Student: How does a binder grip a surface where oily side chains lie among acidic ones? The target is an SMI1/KNR4 family protein from Actinomycetes: MTLTDQLAQWRESLVRLGAPVAPVLKPGRSRPEIEAVLGATAPRAVLEWFLWCDGVEYAPGQTIGDSWAIPGFWPVELQDVTGIRADCHDEGSPLLAGNWVPLLQNGSSDLYVAAWSDTSEPAVVTIMPEFAPPEVEFQSVEQMVTVFNECFARSAYYLNAERQLDVDEELYDEIYAAVVGPRPTGCW

The starting minibinder has 66 residues: MRRRPFRGSYTNTTMPMEHYLRLKKLATNPPSIAVFRRAMRRGDDGESTPEEYRRLMRELEALARR

Structure prediction before any mutation:
């Protein structure tokens, strides 16, 4: 199963679950548009991500929780990438000076980012600006979306009483361990 | 080591997206960006009181006027 297929499955899960974000996920951008922002050397996984989705459209009355595509987080718009990178300026972190693109954000500007050292497959790193150092969360974008899709399939991700995405932490931990194995150690 | 899943996913954030985006636009420089991030963490990563939130919002507005 390709990353593109896994991303389509994620969107289908949101539709099937009735998640409020489903009707307001924006369609992906064209390859020339993506390359104009990210450069022609962006890894395939990053290209496939933005071909799939360009963030979330604002709707009147929509809350932050209504925008979530997984519990707590929503997809980044391509046009916001440069600004998000600028806001995370930190000369002390090799990751923040290197090749990375934000994929998912929360209300506090915490991020899941795709990060790579060359044209190799990107890892997924979490960033909590000023709160915690960057940590490798997934070894690839494909591995991350695999975990998300298993969480939807097994109801580790569900709609709570407020119709917002929430997570069964114990079931998530089981799924994460099965797909990823031991938590990656060290910084990027 | 932070808890799994990545923190911030457990709290319900009821702020209207329009209001959130207006507040985010006030965060135009490094000090104001830092204040904005801290103010928003109440629902994502831990507790802050309504009083602490209001204090941070006043600080954000003051920094944005610079």
């Amino acid at each position: 199963m390709t990353l593109t297929d896994q991303l389509a499955q994620w969107r289908e899960s949101l539709v099937r679950l009735g998640a409020p974000v489903a009707p307001v996920l924006k369609p992906g951008r064209s390859r020339p548009e993506i390359e104009a922002v990210l450069g022609a050397t962006a890894p395939r996984a990053v290209l496939e991500w933005f071909l799939w989705c360009d963030g979330v459209e604002y709707a009147p009355g929509q809350t932050i929780g209504d925008s979530w595509a997984i519990p707590g987080f929503w997809p980044v718009e391509l046009q916001d990438v440069t600004g998000i990178r600028a806001d995370c300026h930190d000369e002390g972190s090799p990751l923040l000076a290197g090749n990375w693109v934000p994929l998912l954000q929360n209300g506090s500007s915490d991020l899941y980012v795709a990060a790579w050292s060359d044209t190799s497959e990107p890892a997924v790193v979490t960033i909590m600006p000023e709160f915690a150092p960057p940590e490798v969360e997934f070894q690839s974008v494909e591995q991350m979306v695999t975990v998300f899709n298993e969480c939807f399939a097994r109801s580790a991700y569900y709609l709570n009483a407020e119709r917002q995405l929430d997570v069964d932490e114990e079931l998530y931990d089981e799924i994460y361990a099965a797909v990823v194995g031991p938590r990656p150690t060290g910084c990027w | 080591m932070r808890r799994r899943p990545f923190r911030g996913s457990y709290t319900n954030t009821t702020m209207p997206m329009e209001h959130y985006l207006r507040l985010k636009k006030l965060a135009t420089n490094p000090p104001s960006i830092a204040v904005f991030r801290r103010a928003m963490r109440r629902g994502d990563d831990g507790e802050s009181t309504p009083e602490e939130y209001r204090r941070l919002m006043r600080e954000l507005e003051a920094l944005a006027r610079r």

Tutor: It has to cover the oily groups while giving charges and backbone groups partners in place of water. Every structure and binding verdict here is computed, not measured. Swaps are always in the binder, and the residues they contact are the target's.

Student: The first mutant has P5L, I33R and M40L. P5 rests on V167, E169 and Y172, I33 on D87, and M40 on G107 and S108.

Tutor: By the model, it is about as likely to bind, so the parent sequence stays. The pose shifts, L5 reaches the patch around F73 and M128, and R33 forms salt bridges with D87, D90 and E91. Losses elsewhere, including K24's hydrogen bond to Q105, may offset this.

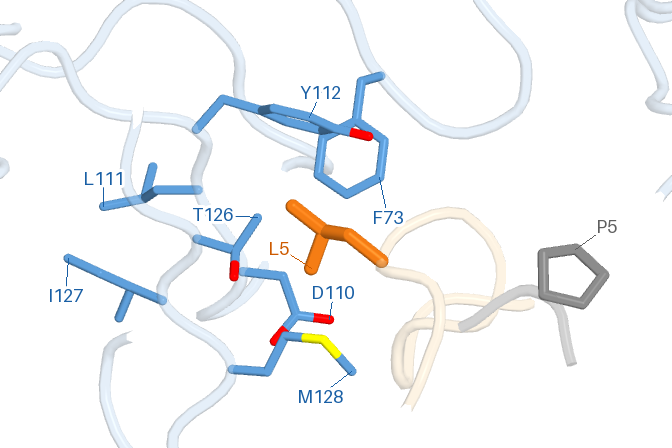
P5L near target F73, Y112 and M128, with the old side chain gray, the new one orange and target residues blue. In every panel, a dashed line is a polar contact in that particular model; a bond that most other predictions lack is treated as absent in the text.

Student: What about F6A, E18P and D45P? F6 lies against F73, Y112, T126 and M128, E18 has no steady partner, and D45 grazes F131.

Tutor: This mutant is less likely to bind, the model says. A6 makes no lasting contact, and the pose moves. Uncovering that largely hydrophobic patch probably hurts, though the prolines could contribute.

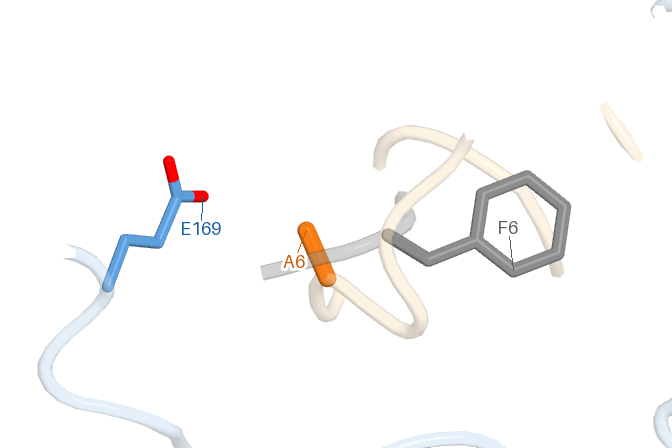
F6A, shown with target E169.

Student: And Y10R, N12Q and I33R? Of the old residues, only I33 has a steady contact, with D87.

Tutor: The model finds it more likely to bind, and it becomes the parent sequence. R10 pairs with D166, Q12 brushes I64, and R33 engages D87, D90 and E91. Matching acids with arginines plausibly helps, but no single swap can take the credit.

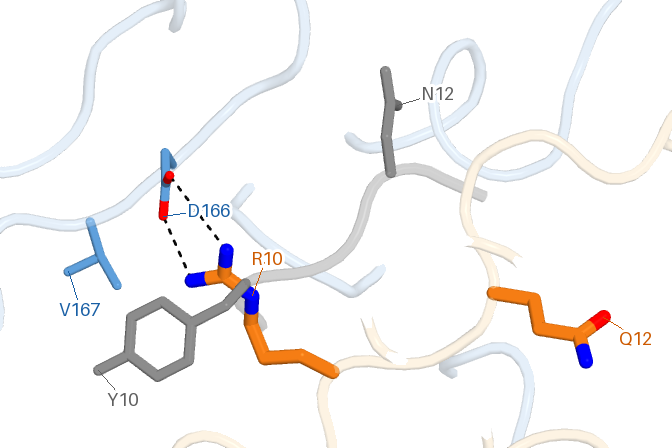
Y10R and N12Q, with target D166 and V167.

Student: Next come G8S, T13S and M15F. G8 skims F73, N106 and D110. T13 and M15 hydrogen-bond to the target's T63–G65 backbone, and rest on W68 and I64 respectively.

Tutor: The predicted chance of binding holds steady, and the parent sequence is kept. S8 reaches W68, while S13 and F15 preserve the backbone bonds, which may explain the tolerance.

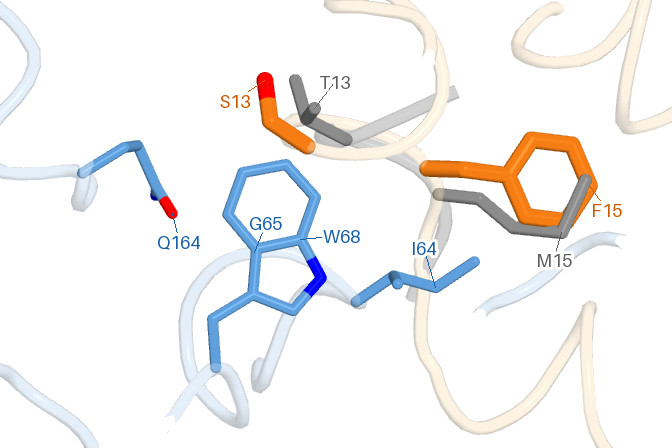
T13S and M15F, with target I64, G65, W68 and Q164.

Student: How about F6R, M15F and M40L? F6 covers the F73 patch, M15 sits on I64, and M40 on G107 and S108.

Tutor: That is far less likely to bind, by the model. In a shifted pose, R6 pairs with E169 and D173, F15 keeps I64, and L40 hardly reaches G107. The new salt bridges apparently cannot make up for taking phenylalanine off the patch.

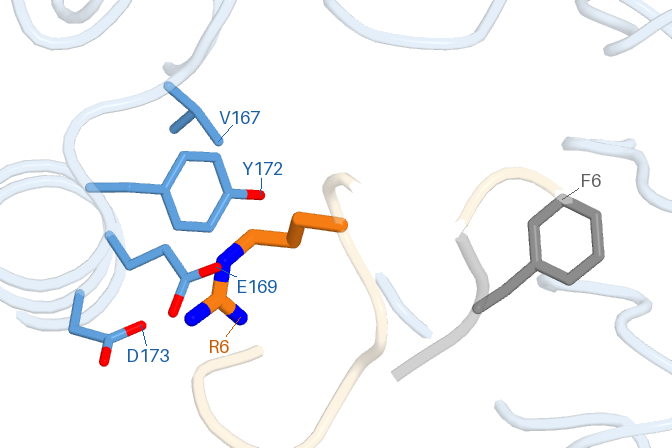
F6R, with target V167, E169, Y172 and D173.

Student: What of R7M, M15R and E18D? R7 pairs with E169 and D173, M15 lies on I64, and E18 grazes P60.

Tutor: Binding becomes far less likely in the model, which cannot place this mutant reliably. Losing salt bridges or putting a charge against I64 could be responsible, but there are no contacts to check.

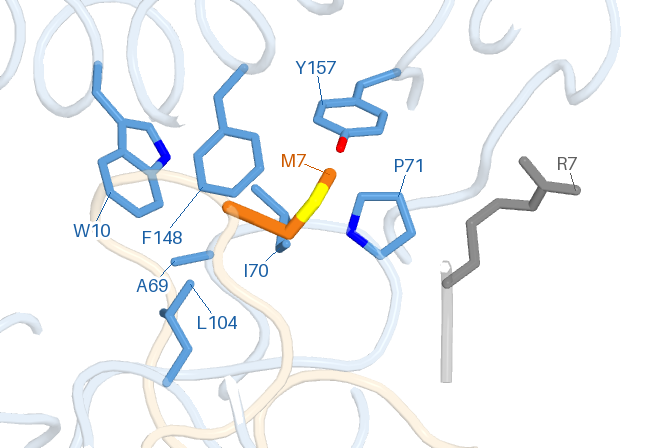
R7M laid onto the parent sequence's pose, with target residues including W10, P71 and F148.

Student: Now P5L, F6R and M15F. P5 touches Y172 and Y176, F6 the F73 patch, and M15 I64.

Tutor: This one is more likely to bind, by the model, and takes over as the parent sequence. The pose shifts: L5 covers F73, D110, T126 and M128, R6 pairs with E169 and D173, and F15 stays on I64. The earlier F6R mutant had M40L instead of P5L. The contrast suggests that leucine fills the patch, freeing position 6 to meet the acids.

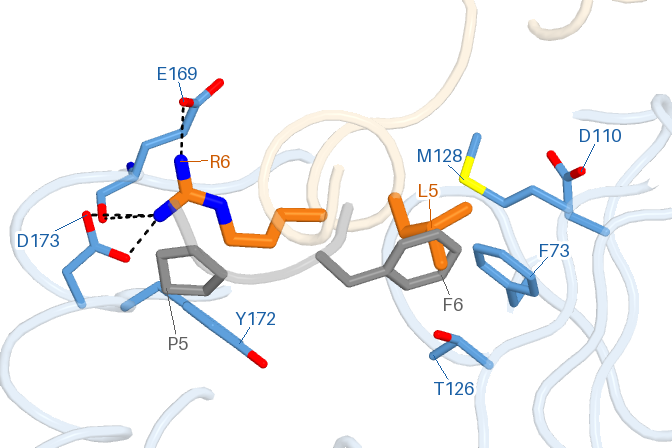
F6R and P5L, with target residues including F73, M128, E169 and D173.

Student: Consider R22E, M40L and A64K. Binder residues R22 and A64 have no steady partners, while M40 lies on G107 and S108.

Tutor: The model rates it less likely to bind. L40 still contacts both, E22 and K64 stay clear of the target, and K24 loses Q105. These small contact changes don't readily explain the drop.

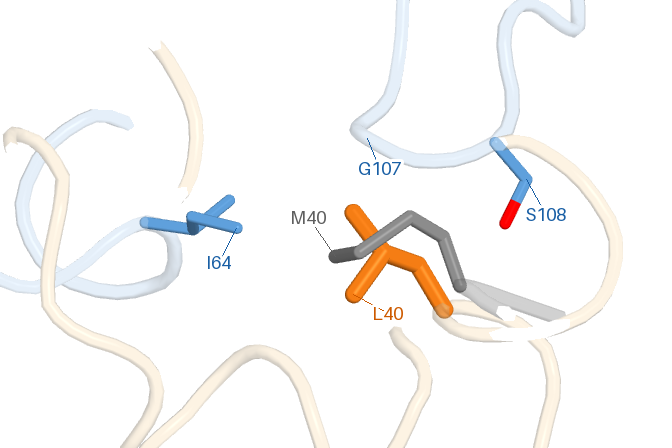
M40L, with target I64, G107 and S108.

Student: And T13S, L26A and M40L? T13 contacts T63 and W68, L26 nothing steadily, and M40 G107 and S108.

Tutor: It is neither more nor less likely to bind, by the model, so the parent sequence stands. S13 adds hydrogen bonds to G65 and Q164, while L40 makes only glancing contacts. Leucine at 40 thus seems tolerable in this setting.

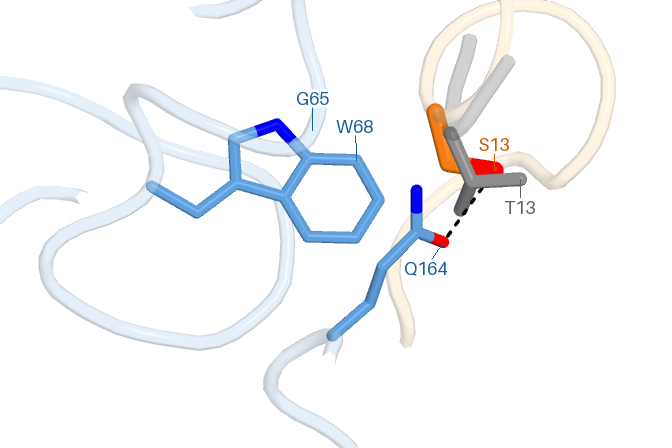
T13S, with target G65, W68 and Q164.

Student: What happens with Q12L, M17Y and A34Q? Q12 hydrogen-bonds to G65, G107 and S108, M17 nestles against Y58, Q62 and I64, and A34 brushes E130.

Tutor: The modelled likelihood of binding falls sharply. L12 loses those hydrogen bonds, Y17 leaves I64, and Q34 bonds to E130. Leucine cannot replace glutamine's polar tip, a plausible cause, though tyrosine's bulk may matter too.

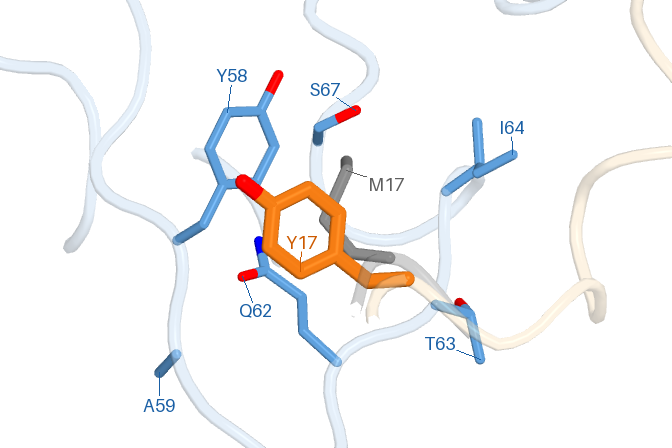
M17Y, with target residues including Y58, Q62 and I64.

Student: Take T13E, M17F and R41E. T13 touches T63 and W68, M17 sits by Y58 and I64, and R41 forms a salt bridge with D110.

Tutor: By the model, this mutant is less likely to bind. E13 keeps its backbone bonding, F17 trades Y58 for neighbours including W74, and E41 loses D110 and sits near E130. Repulsion between those glutamates is a reasonable suspect.

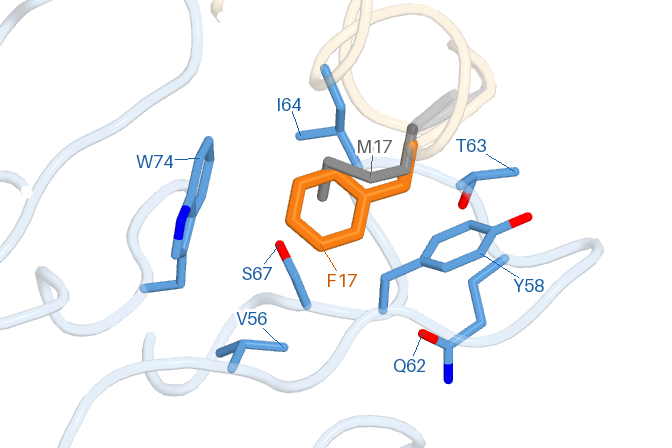
M17F, with target residues including Y58, I64 and W74.

Student: How do E18D, L21Q and A34S fare? L21 leans on Y58, while E18 and A34 just graze Q62 and E130.

Tutor: They leave the binder less likely to bind, according to the model. D18 loses contact, Q21 hydrogen-bonds to Y58, and S34 to E130. Exposed hydrogen bonds may gain little over water, and Y58's ring may prefer leucine.

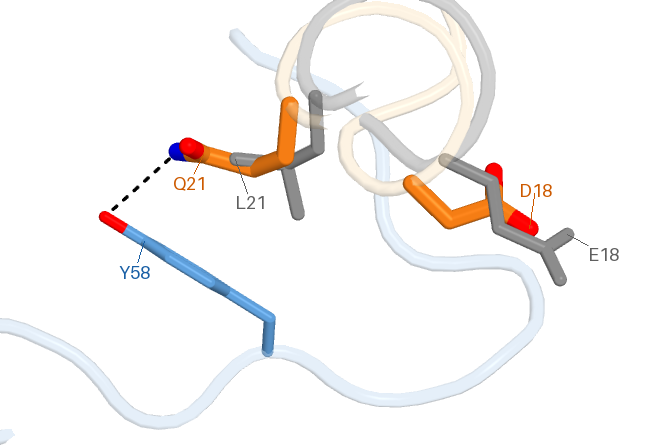
L21Q and E18D, with target Y58.

Student: What about M1R, R7E and F15L? M1 skims M128, F131 and A132, R7 pairs with D166 and E169, and F15 rests on I64.

Tutor: Binding is again less likely in the model. R1 gains E135 as R2 loses it, L15 keeps I64, and E7 has no steady partner. Reversing a charge beside two acids is the likeliest cost.

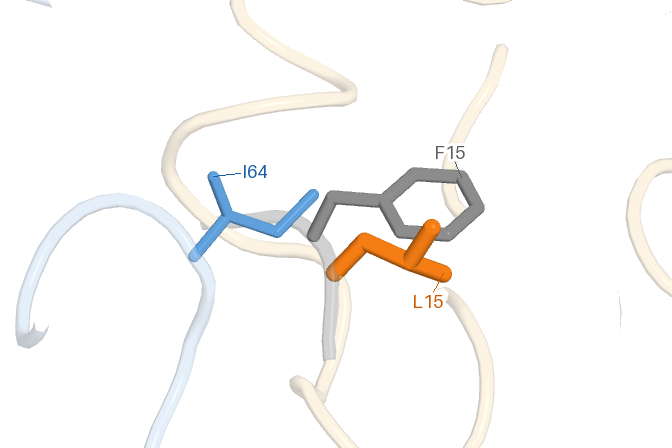
F15L, with target I64.

Student: And R2Q, T13F and P16H? R2 pairs with E135 and E137, T13 contacts T63 and W68, and P16 brushes Q62 and T63.

Tutor: The model makes this far less likely to bind. Q2 merely grazes E169, F13 retains its backbone bonding, and H16 touches G61. R6 also loses its salt bridges, so removing R2 may unsettle the whole N-terminal segment.

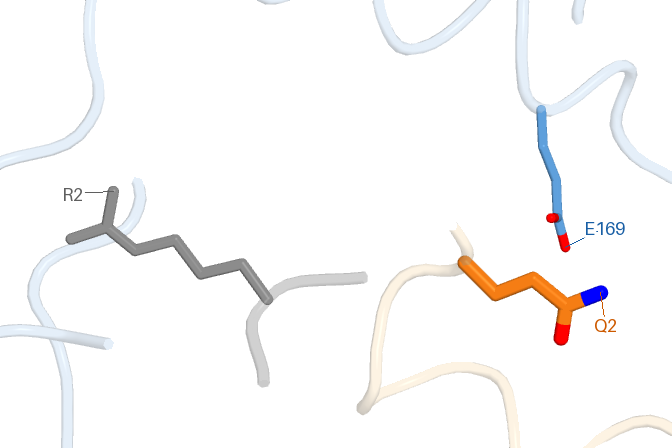
R2Q, shown with target E169.

Student: Then R4W, R6H and F15R? R4 skims M128 and F131, R6 pairs with E169 and D173, and F15 lies on I64.

Tutor: It is far less likely to bind, by the model, and no dependable pose emerges. Both mutants with arginine at 15 end this way, which casts suspicion on it without isolating it.

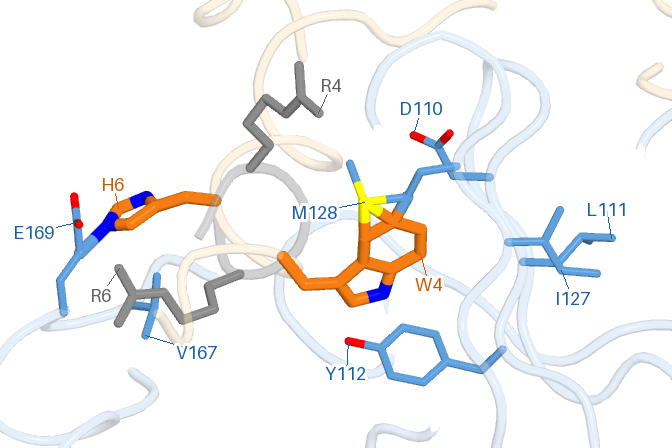
R4W and R6H, with target residues including Y112, M128 and E169.

Student: Which design comes out best overall?

Tutor: The one carrying Y10R, N12Q and I33R, plus P5L, F6R and M15F. Its predicted interface is confident, and by the model it is far more likely to bind than the start: MRRRLRRGSRTQTTFPMEHYLRLKKLATNPPSRAVFRRAMRRGDDGESTPEEYRRLMRELEALARR

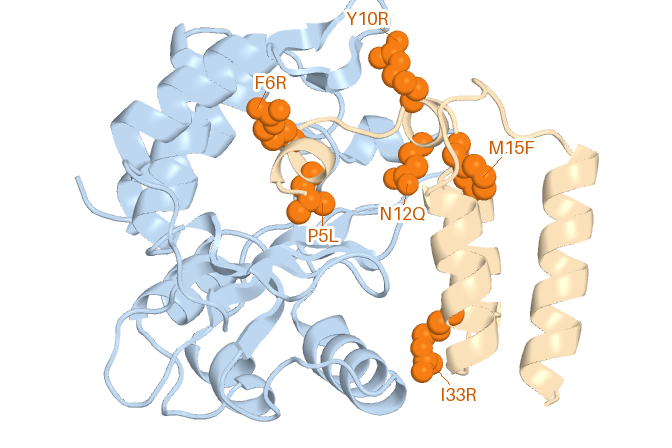
The final complex, with the target pale blue, the binder pale orange and the changed side chains as orange spheres.

Student: So what does this target want?

Tutor: Since swaps come in groups, the lessons are inferences. The predictions favor a hydrophobic side chain on the target's F73 and M128 patch, supplied by binder L5 or, earlier, F6. They favor nonpolar residues at 15, 17 and 21 against I64 and Y58, with Y20 on W74. Glutamine at 12 offers hydrogen bonds to G107 and S108, and a small threonine or serine suits 13.

Around these, they favor arginines facing acids: R2 at E135 and E137, R6 and R7 at D166, E169 and D173, R33 at D87, D90 and E91, R37 and R38 at E130, and R41 at D110. They disfavor glutamate at 7 or 41, arginine at 15, aromatic rings at 17, and gaining a salt bridge at the price of leaving the hydrophobic patch bare.